The target is a bacterial nucleotidyltransferase.

Target sequence: MKRRDIVLEKLKDNAGELQRFHVSALSLFGSVVRGEEGPGSDVDLLVEFNEPVGMFTFIRLKNHLEKLLGAKVDLVTPEALKERLSDRILKEAIRAA

Starting minibinder sequence: SPPPRFPMSLRDIERMMASRELSDAEVIRRFKKNLFMFRDKSEALRFLAVFRAKESDPFIRRRYRLLYEAVAQ

The two are predicted to dock like this:
């Protein structure tokens, strides 16, 4: 079973817990989606919120996801993707929740 | 729903703080430009204090302190 499928299944199985963080969408992208991850690579997640959240809510969500996945998470919003300038990211992203 | 206001991920902030290619002045400028990602000045100061306290690398700890002083002004 590919690592991306394991990650996606964990996220989908636990999607109900994301509501307390005001999450409207969570998608997997990056090297895990492409099957190119190395040891210690972050799991790249794109998050969208249905209302404004503070920085500490954002940190708590990241920590929650790291605990769930047993891996380091790079949690980004769509605004952070503008700094990365990657249409590839938007095309490759797989919605988990 | 309103768009999220995090132009920098936590990983982006960590890279900036660890960067030997960016000057302290440039790091301060970039952090201050993005202060709107915090609810208010108090949240930003608390963030900087918490992350400095967790950090063991003296180079990175110093940067969190410089940012704290710059924001606190």
């Amino acid at each position: 079973m590919k690592r991306r499928d394991i990650v996606l299944e964990k996220l989908k199985d636990n999607a109900g817990e994301l509501q307390r963080f005001h999450v409207s969408a969570l998608s997997l992208f990056g090297s895990v989606v492409r099957g190119e991850e190395g040891p210690g690579s972050d799991v790249d997640l794109l998050v969208e919120f249905n209302e404004p959240v503070g920085m500490f809510t954002f940190i708590r969500l990241k920590n929650h996801l790291e605990k769930l996945l047993g891996a380091k998470v790079d949690l980004v919003t769509p605004e952070a993707l503008k700094e990365r300038l990657s249409d590839r990211i938007l095309k490759e992203a797989i919605r988990a929740a | 729903s309103p768009p999220p206001r995090f132009p920098m991920s936590l990983r982006d902030i960590e890279r900036m703080m660890a960067s030997r290619e960016l000057s302290d002045a440039e790091v301060i400028r970039r952090f201050k430009k993005n202060l709107f990602m915090f609810r208010d000045k108090s949240e930003a100061l608390r963030f900087l204090a918490v992350f400095r306290a967790k950090e063991s690398d003296p180079f990175i700890r110093r940067r969190y302190r410089l940012l704290y002083e710059a924001v606190a002004q």

All structures and effects described here come from a structural model and, though plausible, remain untested predictions.

## Arg5Glu and Phe6Met

The starting design is the first template. Its loop residue Arg5 has no steady target contact, whereas Phe6 lies against the target's Phe49, Val53, Gly54, Met55, Phe58 and Thr77 and hydrogen-bonds to the Thr77 backbone. With Arg5Glu and Phe6Met, the mutant underperforms greatly in silico, and the model cannot place it reliably. Methionine may fill this hydrophobic site less well than a flat ring, but the charge reversal could also be responsible.

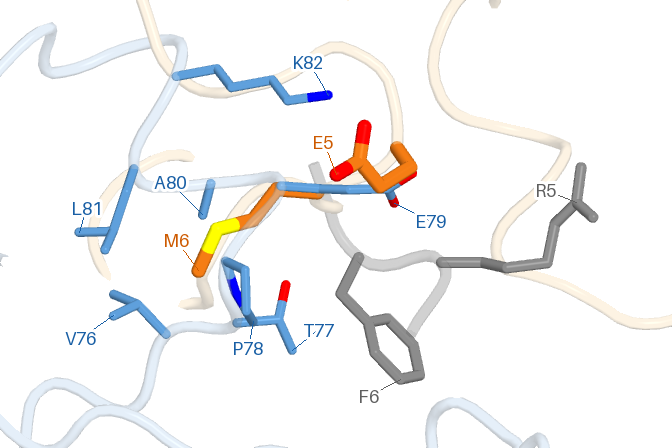
Arg5Glu and Phe6Met overlaid on the template's pose near target residues Val76 to Lys82, with old side chains gray, new ones orange and target residues blue. The close-ups each come from a single predicted structure, whose polar contacts are dashed; only those that persist from model to model count as bonds in the text.

## Ser1Asn and Met37Leu

Ser1Asn alters the binder's N-terminus, which makes no lasting contact, and Met37Leu alters a helix 2 residue resting on the target's Met55. The pair underperforms by a wide margin and has no dependable pose. Branched leucine may fit against Met55 less easily than flexible methionine, although neither substitution is tested alone.

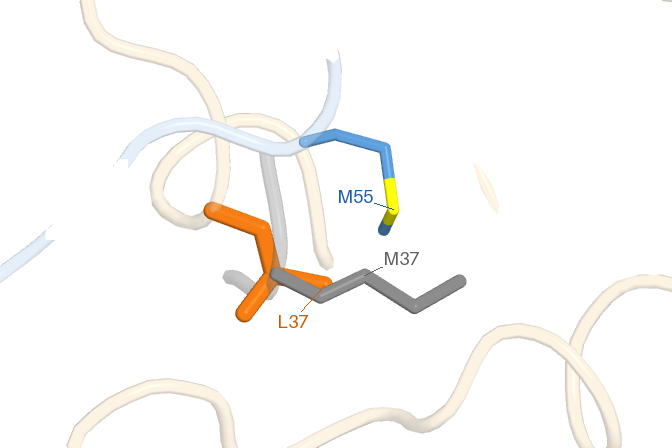
Met37Leu beside the target's Met55.

## Met8Ser and Arg39Ala

Met8Ser and Arg39Ala shorten two binder loop residues: Met8 grazes the target's Ala80, and Arg39 lies against its Gly54. This mutant falls far below the template in silico, with no settled position on the target. Such modest contacts do not readily explain so large a loss.

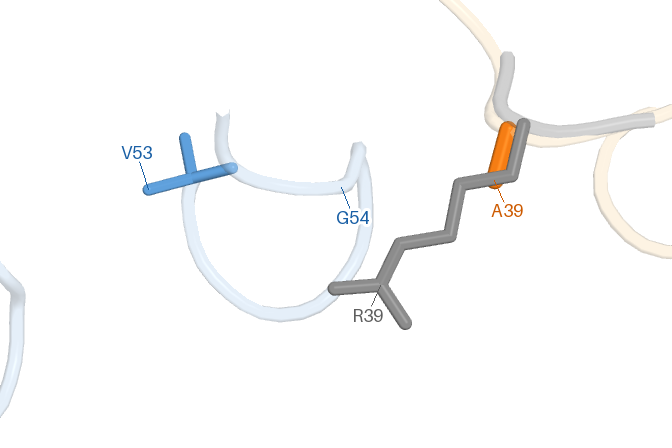
Arg39Ala overlaid on the template's pose near the target's Val53 and Gly54.

## Arg11Tyr

In binder helix 1, Arg11 forms salt bridges with the target's Asp42 and Asp74. Arg11Tyr underperforms severely, and no reliable complex emerges. A bulky, rigid ring probably suits this acidic, polar site poorly.

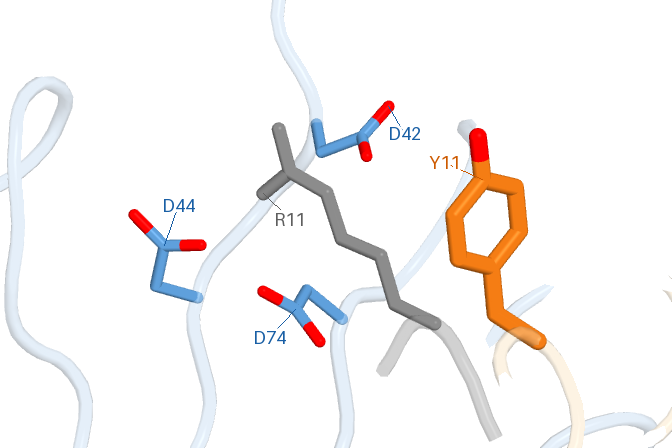
Arg11Tyr with the target's Asp42, Asp44 and Asp74.

## Arg5His

Arg5His changes only the binder loop residue that lacks a steady partner on the target. The mutant underperforms sharply in silico, and its placement is uncertain. The contacts offer no explanation, but the result shows that the first mutant's loss need not come from Phe6Met alone.

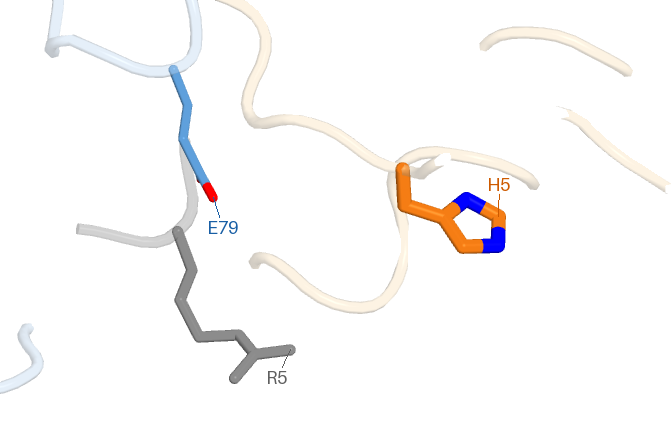
Arg5His overlaid on the template's pose near the target's Glu79.

## Glu43Leu and Arg46Glu

Both substitutions fall in binder helix 3. Glu43 packs against the target's Met55 and Phe56 and hydrogen-bonds to the Met55 backbone, while Arg46 leans on Phe56. Together, Glu43Leu and Arg46Glu underperform heavily, leaving no convincing pose. Leucine cannot supply a side-chain hydrogen bond, which may matter, though the charge reversal at 46 clouds the interpretation.

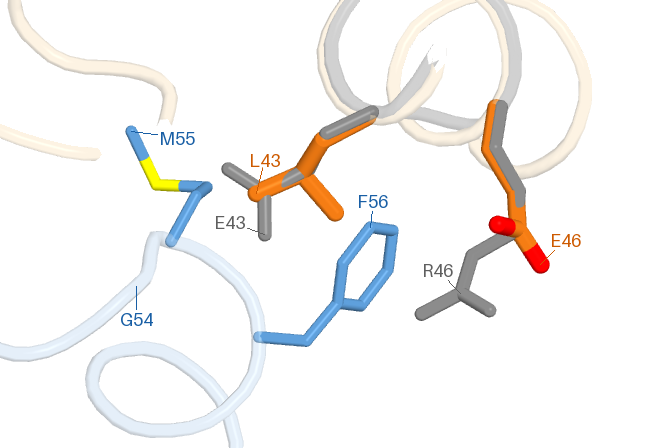
Glu43Leu and Arg46Glu overlaid on the template's pose near the target's Gly54, Met55 and Phe56.

## Arg11Asn

Arg11Asn puts a short, neutral amide in place of the binder arginine that pairs with the target's Asp42 and Asp74. It outperforms the template greatly in silico. Asn11 hydrogen-bonds to Asp42 and to the backbone of the target's Val73, and packs against Asp74. Elsewhere, the binder's Arg5 now meets the target's Glu79, and Phe6 gains a backbone-to-backbone hydrogen bond with Ala80. A compact polar group may seat the helix better than either arginine or tyrosine, outweighing the lost salt bridges. This mutant becomes the template.

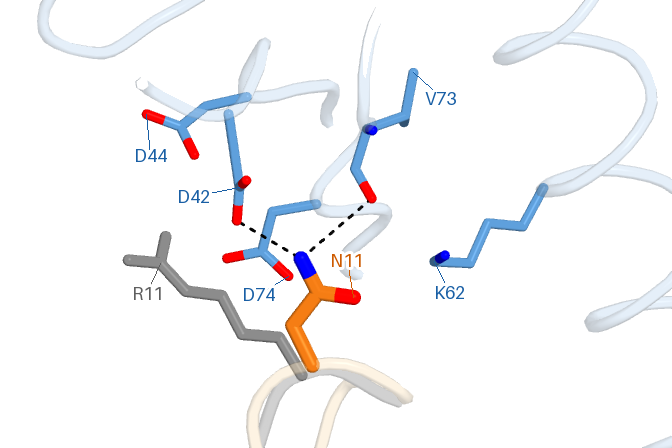
Arg11Asn among the target's Asp42, Asp44, Lys62, Val73 and Asp74.

## Phe38Met and Glu43Val

The binder's loop residue Phe38 touches the target's Met55, and Glu43 touches both Met55 and Phe56. Combining Phe38Met with Glu43Val gives a mutant that underperforms badly and cannot be positioned with confidence. Losing a ring and shortening a neighbor may uncover Met55, and valine is also a poor helix former.

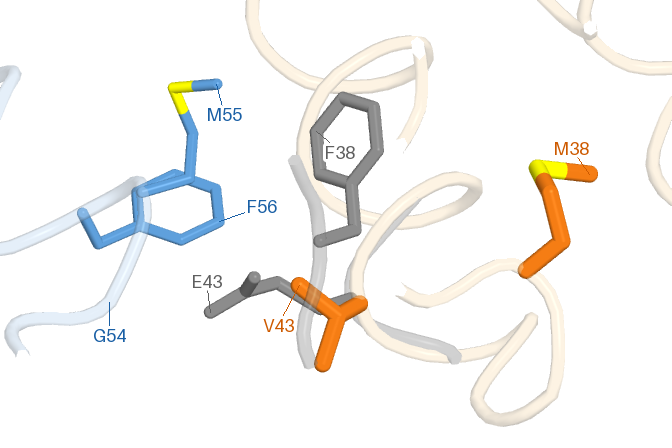
Phe38Met and Glu43Val overlaid on the template's pose near the target's Gly54, Met55 and Phe56.

## Phe6Gln and Phe47Leu

Phe6Gln replaces the binder ring nestled among the target's Val53, Gly54, Met55, Phe58 and Thr77. Phe47Leu replaces the helix 3 ring covering its Met55, Phe56 and Ile59. In silico the mutant underperforms by a long way, without a credible pose. This greasy surface likely favors broad aromatic side chains, but the separate cost of each substitution is unknown.

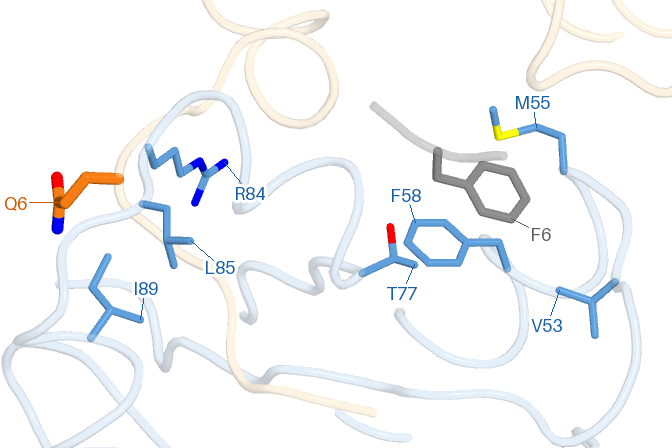
Phe6Gln overlaid on the template's pose among the target's Val53, Met55, Phe58, Thr77, Arg84, Leu85 and Ile89.

## Asn11Met and Arg39Gln

The binder's Asn11 hydrogen-bonds to the target's Asp42 and Val73 backbone, while Arg39 only brushes its Val53 and Gly54. The mutant carrying Asn11Met and Arg39Gln underperforms markedly. Met11 packs against the target's Asp42, Lys72 and Asp74 without hydrogen bonding, and Gln39 rests on Gly54. A nonpolar chain among charged groups is a plausible cause, though the substitution at 39 may contribute.

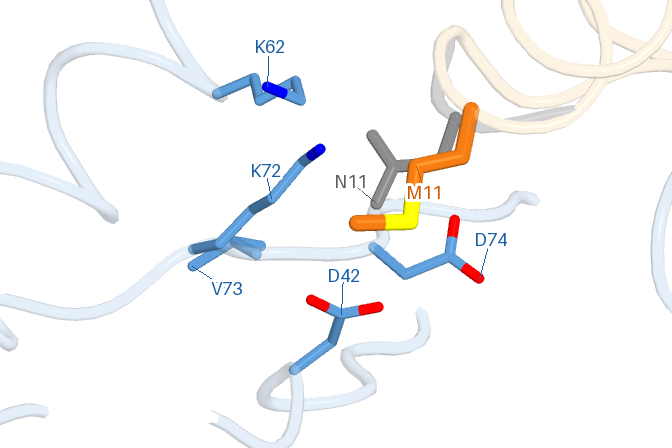
Asn11Met with the target's Asp42, Lys62, Lys72, Val73 and Asp74.

## Arg46Leu

Arg46Leu removes the charge from the helix 3 residue that leans on the target's Phe56. The mutant roughly matches the template in silico. Leu46 packs on the same ring, suggesting that a hydrocarbon surface is enough for this contact. The template retains arginine.

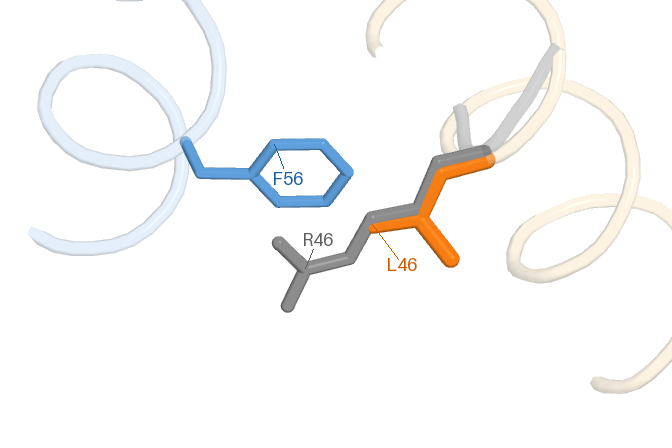
Arg46Leu against the target's Phe56.

## Ser9Ala and Glu43Asp

Ser9, just before binder helix 1, hydrogen-bonds to the target's Asp74 and Arg84, and Glu43 lies on its Met55 and Phe56. Ser9Ala with Glu43Asp underperforms substantially, and the model finds no clear binding arrangement. Alanine lacks the bonding hydroxyl, and aspartate keeps the charge but loses reach. Either could account for the decline.

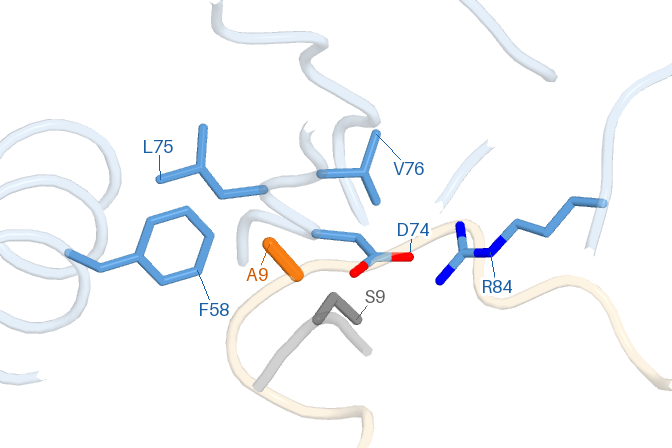
Ser9Ala overlaid on the template's pose near the target's Phe58, Asp74, Leu75, Val76 and Arg84.

## Arg39Leu and Arg46Met

Arg39Leu and Arg46Met make two binder arginines hydrophobic, one skimming the target's Val53 and Gly54 and the other touching its Phe56. The result underperforms drastically in silico and lacks a trustworthy pose. Since position 46 tolerates leucine, suspicion falls on Arg39Leu, although methionine at 46 is not tested separately.

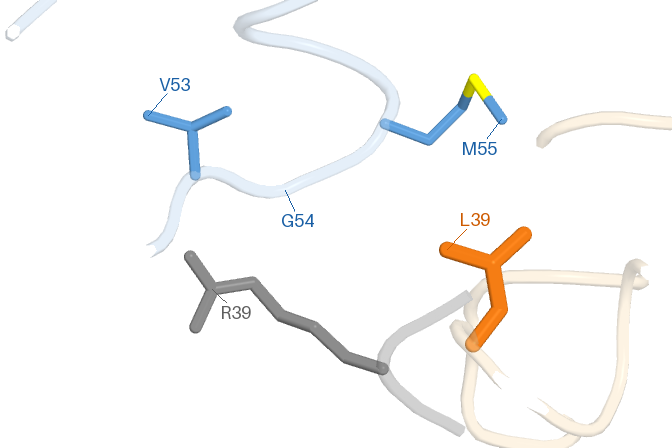
Arg39Leu overlaid on the template's pose near the target's Val53, Gly54 and Met55.

## Pro7Leu and Phe47Tyr

The binder's loop residue Pro7 lightly touches the target's Glu79, Ala80 and Glu83, and Phe47 covers its Met55, Phe56 and Ile59. With Pro7Leu and Phe47Tyr, the mutant outperforms the template in silico. Leu7 packs against Glu79, and Tyr47 keeps the contacts of phenylalanine, while the binder's Arg5 contact with Glu79 and the Phe6 hydrogen bond to Ala80 disappear. Leucine may let the loop settle differently while tyrosine preserves aromatic packing, but the credit cannot be divided. Both substitutions enter the template.

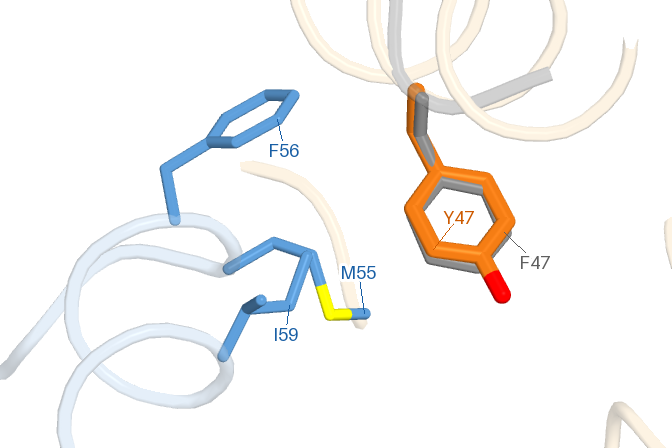
Phe47Tyr against the target's Met55, Phe56 and Ile59.

## Met8Leu

Met8Leu introduces branching at the binder loop residue that grazes the target's Ala80. This mutant underperforms the template. Leu8 makes no steady target contact, and neighboring Ser9 loses its hydrogen bond to the target's Arg84. Methionine may therefore help hold the loop in a useful shape.

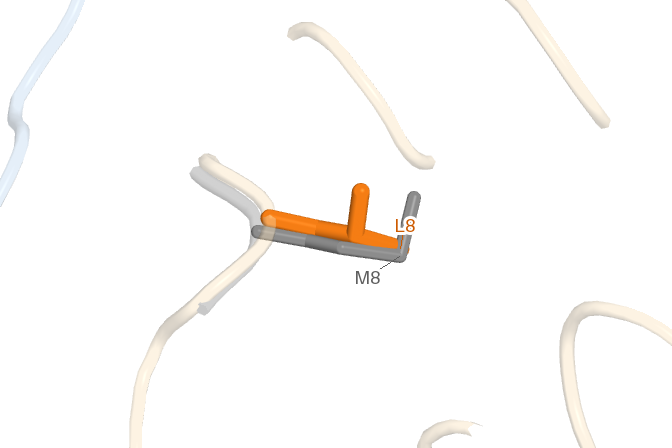
Met8Leu, with no target residue near enough to be drawn.

## Glu21Thr and Arg39Tyr

Glu21Thr and Arg39Tyr change binder loop residues that have no steady target contact in the current template. The combination underperforms strongly in silico. Thr21 remains out of contact, while Tyr39 packs against the target's Val53 and Gly54. That added packing does not explain the loss.

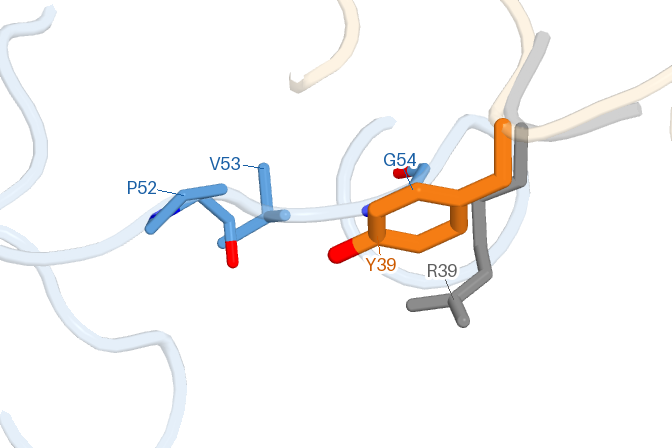
Arg39Tyr near the target's Pro52, Val53 and Gly54.

## Met37Leu and Glu43Met

The binder's Met37 rests on the target's Met55, while Glu43 packs against Met55 and Phe56 and hydrogen-bonds to the Met55 backbone. Paired, Met37Leu and Glu43Met underperform by a large margin, with no well-defined complex. Methionine offers length but no carboxylate, so glutamate may be needed for both its reach and its polarity. However, Met37Leu also occurs in an earlier underperforming mutant and could be the cause.

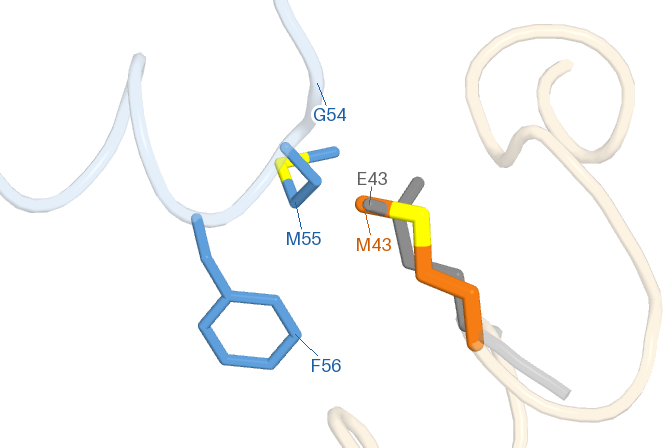
Glu43Met overlaid on the template's pose near the target's Gly54, Met55 and Phe56.

## Arg39Tyr

Here Arg39Tyr is made alone, replacing a binder arginine with no lasting target partner. In silico it greatly underperforms the template. Tyr39 packs against the target's Val53 and Gly54 and even hydrogen-bonds to the Gly54 backbone, so this substitution suffices for a large loss despite adding contacts. Every mutant lacking Arg39 fares poorly, which suggests a role for its charge or for its influence on the binder's own loop.

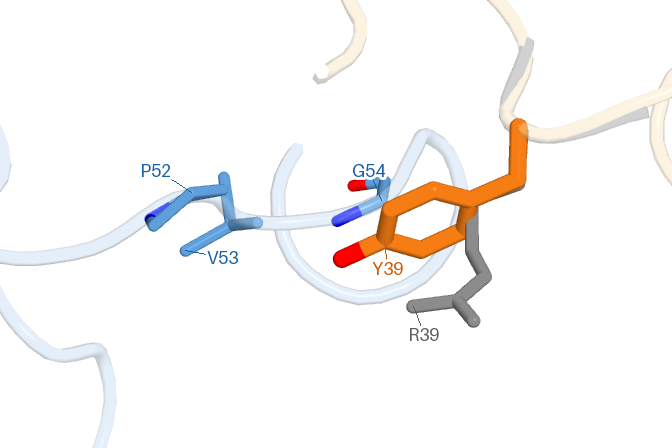
Arg39Tyr alongside the target's Pro52, Val53 and Gly54.

## The resulting design

The best design carries Pro7Leu, Arg11Asn and Phe47Tyr. It far outperforms the starting design in silico, and its interface is predicted with confidence.

Final sequence: SPPPRFLMSLNDIERMMASRELSDAEVIRRFKKNLFMFRDKSEALRYLAVFRAKESDPFIRRRYRLLYEAVAQ

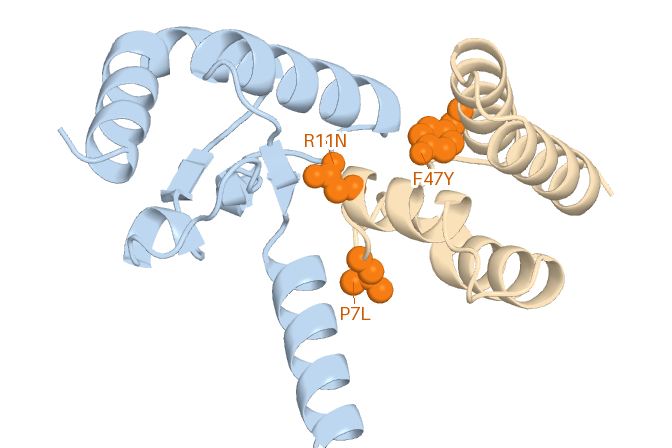
The whole final complex, with the target pale blue, the binder pale orange and side chains that differ from the start shown as orange spheres.

## What the predictions favor

The predictions favor broad hydrophobic coverage of the target's Met55, Phe56, Phe58 and Ile59. The binder supplies aromatic rings at 6 and 47, supported by Leu10, Met37, Phe38, Val50 and Phe51, with Glu43 hydrogen-bonding to the Met55 backbone. Position 46 accepts arginine or leucine, and Leu7 accompanies Tyr47 in the best design. The evidence for retaining positions 6, 37, 38 and 43 comes only from paired substitutions.

Around the target's Asp42, Val73 and Asp74, short hydrogen-bonding side chains are preferred. Asn11 gives the clearest gain, with Ser9 bonding nearby. The binder's Asp12 and Glu14 add salt bridges to the target's Arg84 and Lys72, respectively.

The predictions argue against bulky or nonpolar residues at binder position 11, against losing the aromatic rings, and against shortening Glu43 or removing its carboxylate. They also favor keeping Arg5, Met8 and Arg39, which matter more than their sparse contacts suggest.